# A minibinder against an HK97 gp10 family phage protein

The starting design is a 71-residue minibinder modelled against a bacterial HK97 gp10 family phage protein. Every structure and every change in binding described here is a computed prediction rather than a measurement.

Target: MCSALLDYLSKYLRDVETAVRQTEDAYVERYEEEIISAWRVNLRIRIRFRKGHMLELNEAVIGDAGRPRHLGYRYHFQDEQNKLVFRYDNTLHFLGLENFPHHKHIPGKVAGVVEPSILKVIEEARRLAQ

Starting design: MPPKITLIVEGKDVEVIMEDDRGRVGYLYTPIELYGKIEEVAELFKDNPEMEELIAIARERLESLLKWAER

The two are predicted to dock like this:
């Protein structure tokens, strides 16, 4: 029986942990890994930036065909007054947008996007939180 | 319900929650307390092969998370 995470999931978790831990001018309020099997993990992370912005990262990740695959994700970034700055998610609400089901919300707009990387979302939030 | 182990870092604290169809056991540790505790917790679930596999996975992840919390 398997007593370890799949290699590429283990690497993925290490990359995420490192990026979260090394986010400048920020405090990690919560870092949560929910381990369901050797090939399935959920993440819930909350990062608070020095000026009060907050990034919440949620995803369900499985190992599939030798690589991580997201069953679902929601990356939510808000300002110090809890107003939306951006959100990426893959909910099935916006049929017909380019790159369905992946989309980005900003105030007053929803646009289809290529599936985002959690690491790039962290960097986008850090840049905007300055 | 399938078994699972949840690892949580909040500030300097690490929480380990182990759950299966018999119940849920949660432990909150400072980094100093935790090195010996995973073995004690594993003993509580030694008769559950699925949980034993998850505990082995969790030990690997905890090594990194404990160093983070000790920072």
């Amino acid at each position: 029986m398997c007593s370890a995470l799949l290699d590429y999931l283990s690497k993925y978790l290490r990359d995420v942990e490192t990026a979260v831990r090394q986010t400048e001018d920020a405090y990690v309020e919560r870092y949560e890994e929910e381990i369901i099997s050797a090939w399935r993990v959920n993440l819930r992370i909350r990062i608070r930036f020095r000026k009060g912005h907050m990034l919440e990262l949620n995803e369900a990740v499985i190992g599939d065909a030798g690589r991580p695959r997201h069953l679902g994700y929601r990356y939510h970034f808000q300002d110090e007054q809890n107003k939306l700055v951006f959100r990426y998610d893959n909910t099935l609400h916006f049929l017909g947008l380019e790159n369905f089901p992946h989309h980005k919300h900003i105030p007053g707009k929803v646009a289809g996007v290529v599936e985002p990387s959690i690491l790039k979302v962290i960097e986008e939030a850090r840049r905007l939180a300055q | 319900m399938p078994p699972k182990i949840t690892l949580i870092v909040e500030g300097k604290d690490v929480e380990v929650i182990m759950e299966d169809d018999r119940g849920r056991v949660g432990y909150l540790y400072t980094p100093i307390e935790l090195y010996g505790k995973i073995e004690e917790v594993a003993e509580l679930f030694k008769d559950n092969p699925e949980m034993e596999e998850l505990i082995a996975i969790a030990r690997e992840r905890l090594e990194s998370l404990l160093k983070w919390a000790e920072r």

The binder's first strand runs alongside a target strand, with backbone hydrogen bonds joining binder I5, L7 and V9 to target I35, E33 and Y31, respectively. Binder T6 and I8 lie across the neighbouring target side chains, while K4 and E10 form salt bridges with target E34 and R30.

The binder's second helix covers the adjoining surface. Its L54 and I57 sit near target I35–A38, R61 pairs with target E17 and E33, and S64 hydrogen-bonds to E17. Further along, binder L65 and W68 rest against target E17 and Y31.

Each round mutates the current lead, the best design so far, and is judged against it. All mutations are in the binder.

## Round 1: L65N

Variant L65N, modelled against the target, shows a predicted loss in affinity. Leucine in the second helix lies against target E17 and Y31, whereas asparagine only grazes these residues and E33. The polar amide probably makes a poor substitute for hydrocarbon beside the tyrosine ring. The starting design remains the lead.

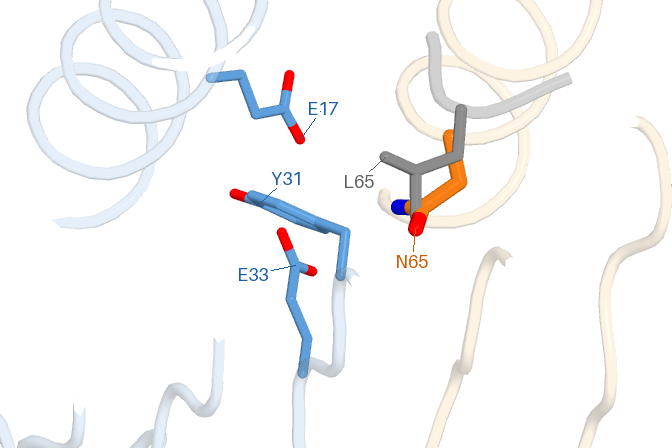
L65N beside target E17, Y31 and E33, with the old side chain in gray, the new one in orange and target residues in blue, as in all the close-ups. Only one of the repeated predictions is pictured each time, with dashes for its possible hydrogen bonds; the text goes by what most predictions agree on, which may be fewer bonds.

## Round 2: I5Y

Summary for I5Y: a large predicted setback. Tyrosine keeps the strand's backbone hydrogen bond to target I35, but the surroundings shift. Binder K4 loses its packing against target E34, and I57 trades target A4 and L5 for L6. The bulky ring may disturb how the binder's strand and helix sit together. I5 is retained.

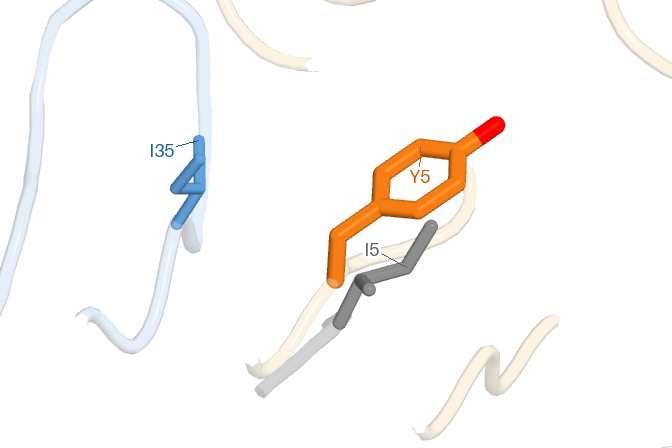
I5Y with target I35.

## Round 3: E53I, A58S and L65N

The combination of E53I, A58S and L65N is worth a look, because it is predicted to impair binding severely. In the lead's second helix, E53 only brushes target C2 and S3, A58 brushes I35, and L65 lies against E17 and Y31. The variant has no reliable docked arrangement, so its contacts cannot be read. L65N is unfavourable alone, but the share of each mutation in this larger loss is unknown. None is kept.

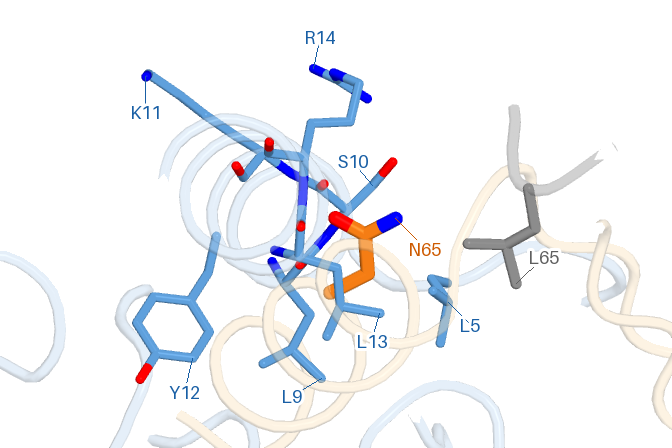
L65N, with the variant laid onto the earlier design's pose and target L5 and L9–R14 drawn.

## Round 4: L7M, R61K and L65K

Together, L7M, R61K and L65K give a predicted loss in affinity. Methionine preserves the strand's backbone bond to target E33 and its contact with I35. K61 keeps the salt bridge to target E33 but gives up arginine's contacts with L5, L13 and E17. K65 bridges to target E17 and E33 and still touches Y31.

The new charge pairs may fail to make up for what arginine provided, although the three effects cannot be separated here. The lead is unchanged.

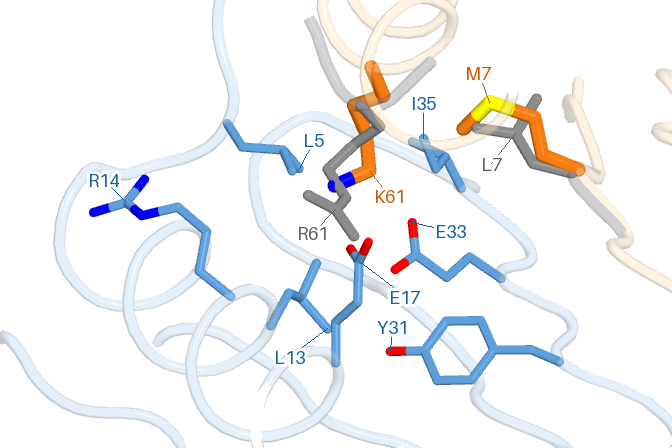
R61K and L7M among target L5, L13, E17, Y31, E33 and I35.

## Round 5: V9D

Summary for V9D: a major setback in predicted binding. Valine supplies the backbone hydrogen bond to target Y31, and with aspartate the model cannot place the binder with confidence. Branched, nonpolar valine suits a strand, whereas aspartate favours strands poorly and is costly to shield from water. Either property could contribute. V9 stays.

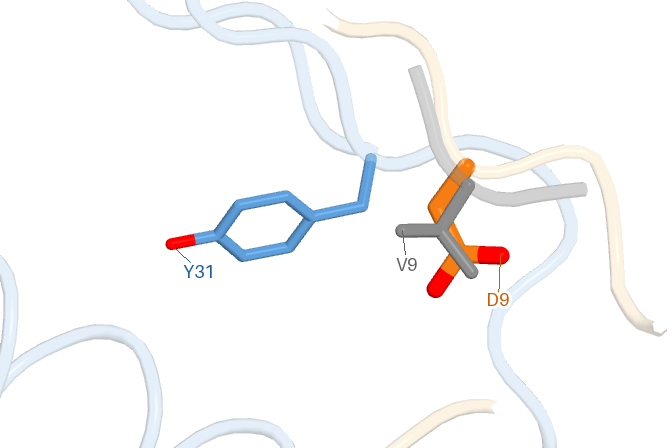
V9D with target Y31.

## Round 6: E52R

E52R deserves a look, because it improves predicted binding. Neither glutamate nor arginine at this second-helix position makes a lasting contact with the target, though nearby binder L54 now packs against target I36. The charge reversal might act through the helix or through longer-range attraction to the target's acidic strand, but the contacts do not establish a cause. The E52R variant becomes the current lead.

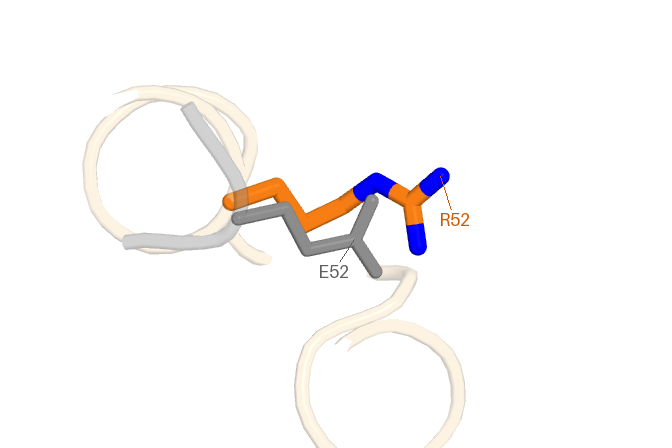
E52R, with no target residue close enough to be drawn.

## Round 7: E10Q, E40I and L65F

The variant carrying E10Q, E40I and L65F shows essentially no change in computed affinity. Glutamine gives up the strand's salt bridge to target R30, and position 40, in the first helix, stays clear of the target. Phenylalanine keeps leucine's contacts with target E17 and Y31 and also reaches E33.

Elsewhere, binder L54 loses target I36 and W68 loses V20. Gains and losses may cancel, or each may be small. These mutations are not carried forward.

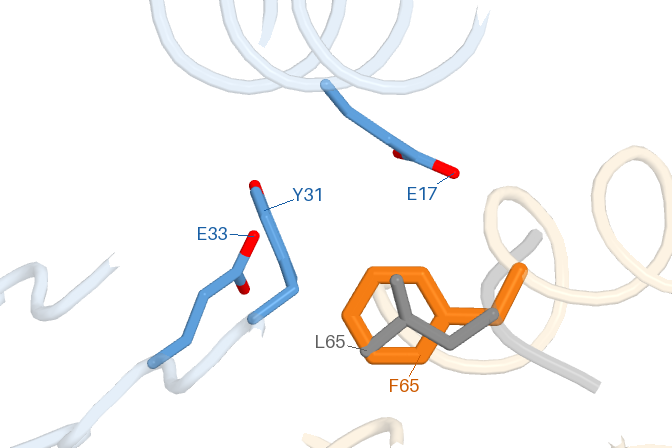
L65F beside target E17, Y31 and E33.

## Round 8: K37L

Summary for K37L: a predicted setback. This loop position has no consistent target contact as either lysine or leucine. Binder L54 loses target I36, while E60 gains a hydrogen bond to target S10 and a salt bridge to R14. These indirect changes give no clear explanation for the result. K37 is retained.

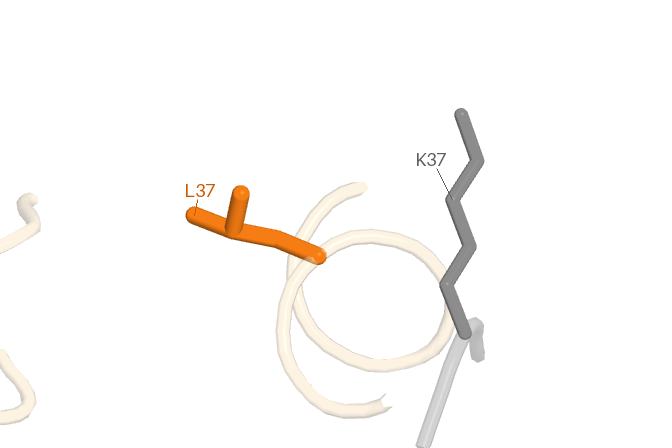
K37L, with the old binder laid onto the new pose and no target residue near enough to be drawn.

## Round 9: R61K

R61K merits attention, because it sharply weakens predicted binding. Arginine reaches from the second helix to pack against target L5 and L13 and pair with both E17 and E33. Lysine retains only the E33 salt bridge.

Since the charge is the same, the difference probably lies in shape: arginine's broad, flat guanidinium group can span acidic partners while the side chain lies against nonpolar ones. The loss is milder in round 4, where K65 also pairs with target E17 and may partly compensate. R61 stays.

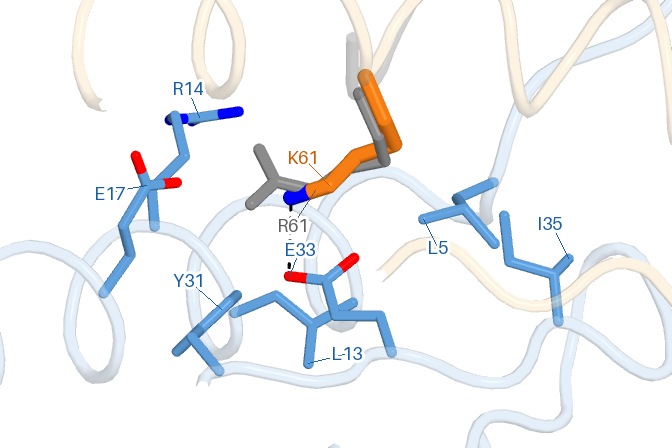
R61K among target L5, L13, E17, Y31, E33 and I35.

## Round 10: I5L, I8V and V9D

Modelled against the target, the variant with I5L, I8V and V9D suffers a large loss in affinity. The first strand keeps its backbone bonds from L5 to target I35 and from D9 to Y31. However, V8 no longer reaches target R30, D9 lacks the packing against Y31 that valine has in the current lead, and binder W68 also loses that ring.

Given round 5, V9D is the likeliest cause, though the others may contribute. Intact backbone pairing does not appear to be enough, and all three are discarded.

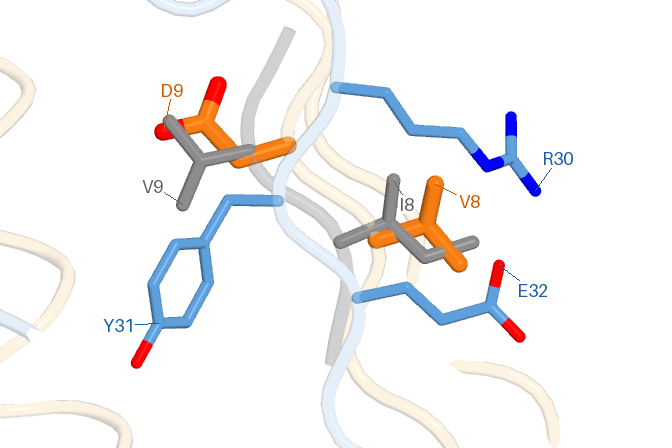
V9D and I8V opposite target R30, Y31 and E32.

## Round 11: I8V

Summary for I8V: a neutral change in the prediction. Introduced alone, valine packs against target R30 and E32 just as isoleucine does. Both are branched residues suited to a strand, and the extra carbon seems dispensable. This also makes I8V an unlikely main cause of the loss in round 10. The lead keeps I8.

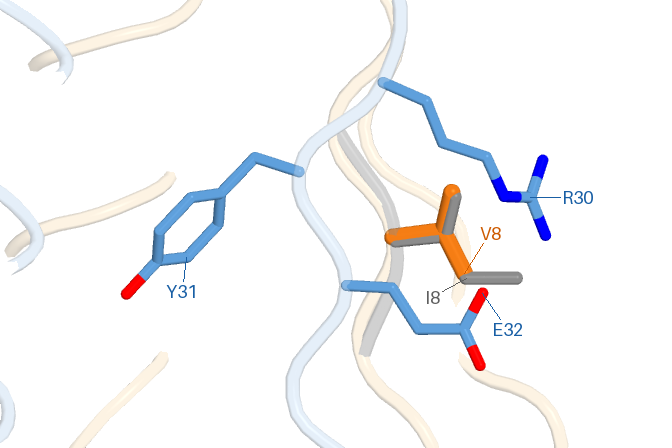
I8V with target R30, Y31 and E32.

## Round 12: A58M

A58M is worth examining, because it impairs predicted binding. Alanine in the second helix makes only glancing contact with target I35, and methionine does no better despite its length. Meanwhile, binder L54 loses target I36. The extra bulk may nudge the helix without filling any useful space. A58 remains.

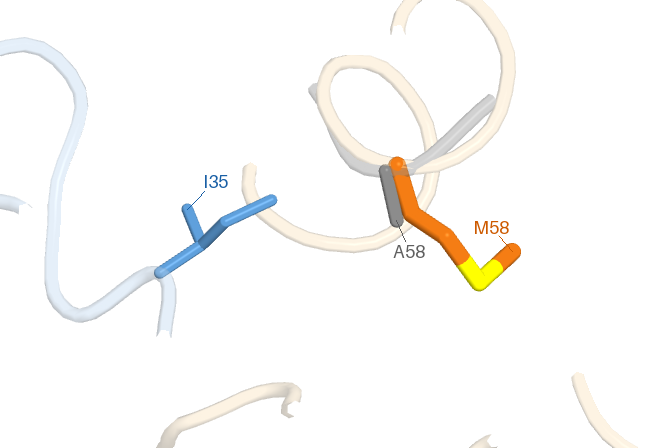
A58M near target I35.

## Round 13: E10N, L54Q and E60D

Combining E10N, L54Q and E60D brings a predicted drop in affinity. Asparagine loses the salt bridge and packing with target R30. Glutamine replaces leucine's nonpolar contact with target I35 and I36 by hydrogen bonds to their backbone. The shorter D60 loses glutamate's light touch on target A4, L5 and S10.

Binder I8 also lets go of target R30, and W68 of V20. Trading away nonpolar packing is a plausible cost, but no mutation is isolated. The lead stands.

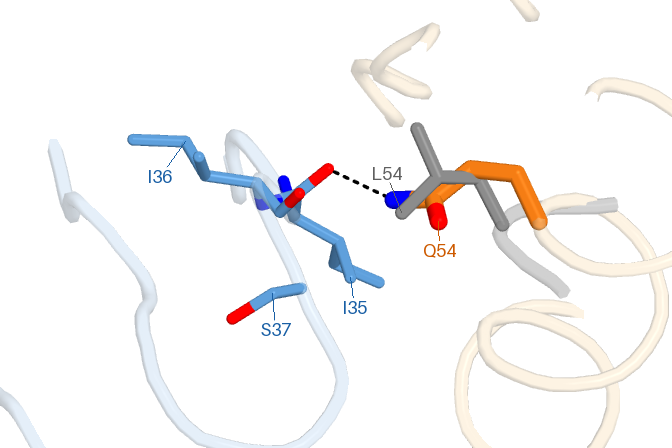
L54Q beside target I35, I36 and S37.

## Round 14: T6V

Summary for T6V: predicted binding is about the same. Valine has nearly the shape of threonine and lies against the same target residues, E32 and E34. The hydroxyl group therefore seems to add little at this strand position. T6 is kept.

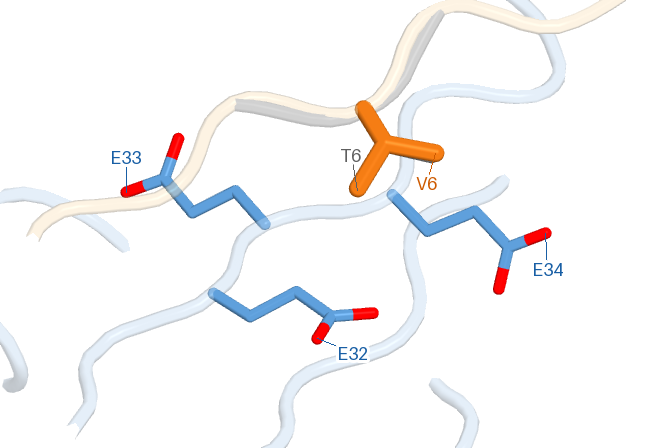
T6V opposite target E32, E33 and E34.

## Round 15: T6H

T6H is instructive, because it hardly moves predicted binding. Histidine replaces threonine's packing against target E32 with a hydrogen bond and still lies against E34. The new bond may do little more than replace bonds to water. Position 6 appears tolerant of both size and polarity, and the lead is unchanged.

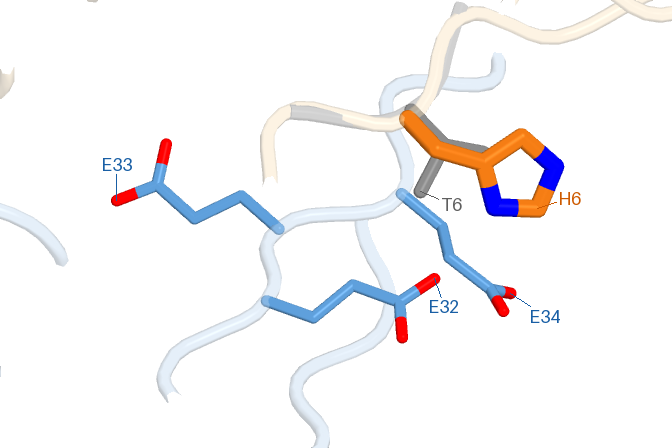
T6H opposite target E32, E33 and E34.

## Round 16: E53S, I55L and L65F

The variant with E53S, I55L and L65F, all in the second helix, shows a predicted gain in affinity. E53 skims target C2, S3 and A38, while serine skims only C2. Position 55 stays out of steady contact. Phenylalanine packs against target Y31 and E33, where leucine meets E17 and Y31.

Binder E60 gains bonds to target S10 and R14, but these also appear in the unfavourable rounds 8 and 10. Binder E10 loses its packing against target R30, and W68 loses V20. An aromatic ring beside Y31 is a plausible benefit, yet L65F also belongs to the neutral round 7, so it cannot take the credit alone. All three mutations are carried forward.

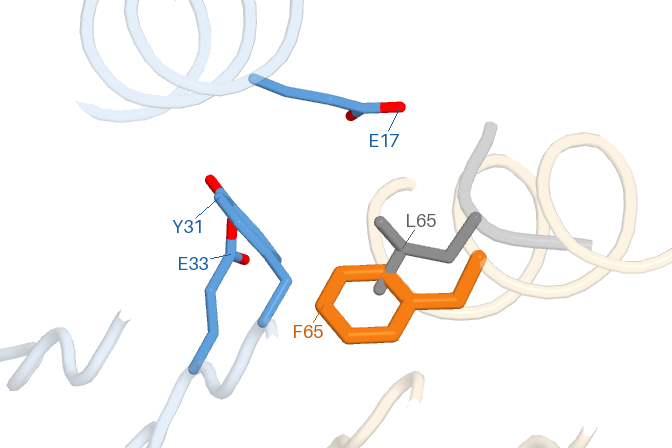
L65F with target E17, Y31 and E33.

## What this target wants from a binder

The best design is the round 16 variant, which differs from the start by E52R, E53S, I55L and L65F. It is predicted to bind better than the starting design, with a confidently modelled interface.

Final design: MPPKITLIVEGKDVEVIMEDDRGRVGYLYTPIELYGKIEEVAELFKDNPEMRSLLAIARERLESFLKWAER

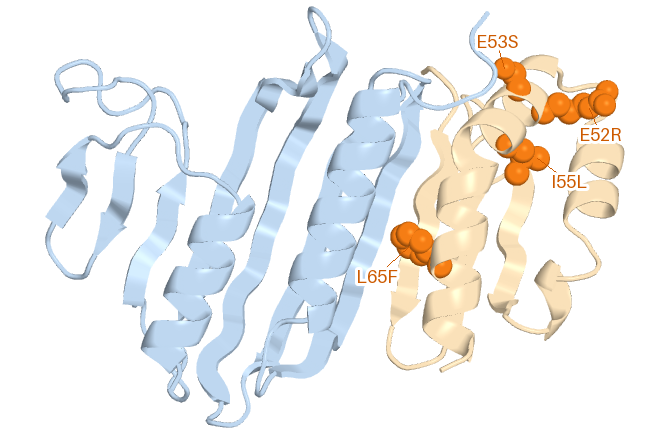
The final complex, with the target in pale blue, the binder in pale orange and the side chains that differ from the start as orange spheres.

The predictions favour a binder strand paired through positions 5, 7 and 9 with target I35, E33 and Y31. Compact nonpolar side chains suit positions 5 and 9, where tyrosine and aspartate, respectively, are very costly. The intervening positions are more forgiving: 6 accepts threonine, valine or histidine, and 8 accepts isoleucine or valine. Binder K4 and E10 complement target E34 and R30, though neither is tested alone.

On the helix, the clearest preference is for arginine at 61, bridging target E17 and E33 while lying against L5 and L13. The predictions also favour leucine or phenylalanine at 65 beside target Y31, and alanine over methionine at 58. Binder L54, I57 and W68 supply further packing in the final model, although their individual importance is not isolated. Away from direct contact, arginine at 52 and lysine at 37 are preferred for reasons that remain unclear.

The changes to avoid are lysine in place of R61, bulk at 5 or 58, and small polar or charged groups in place of the nonpolar cover around target Y31. In these models, an added hydrogen bond or salt bridge does not by itself make a better design.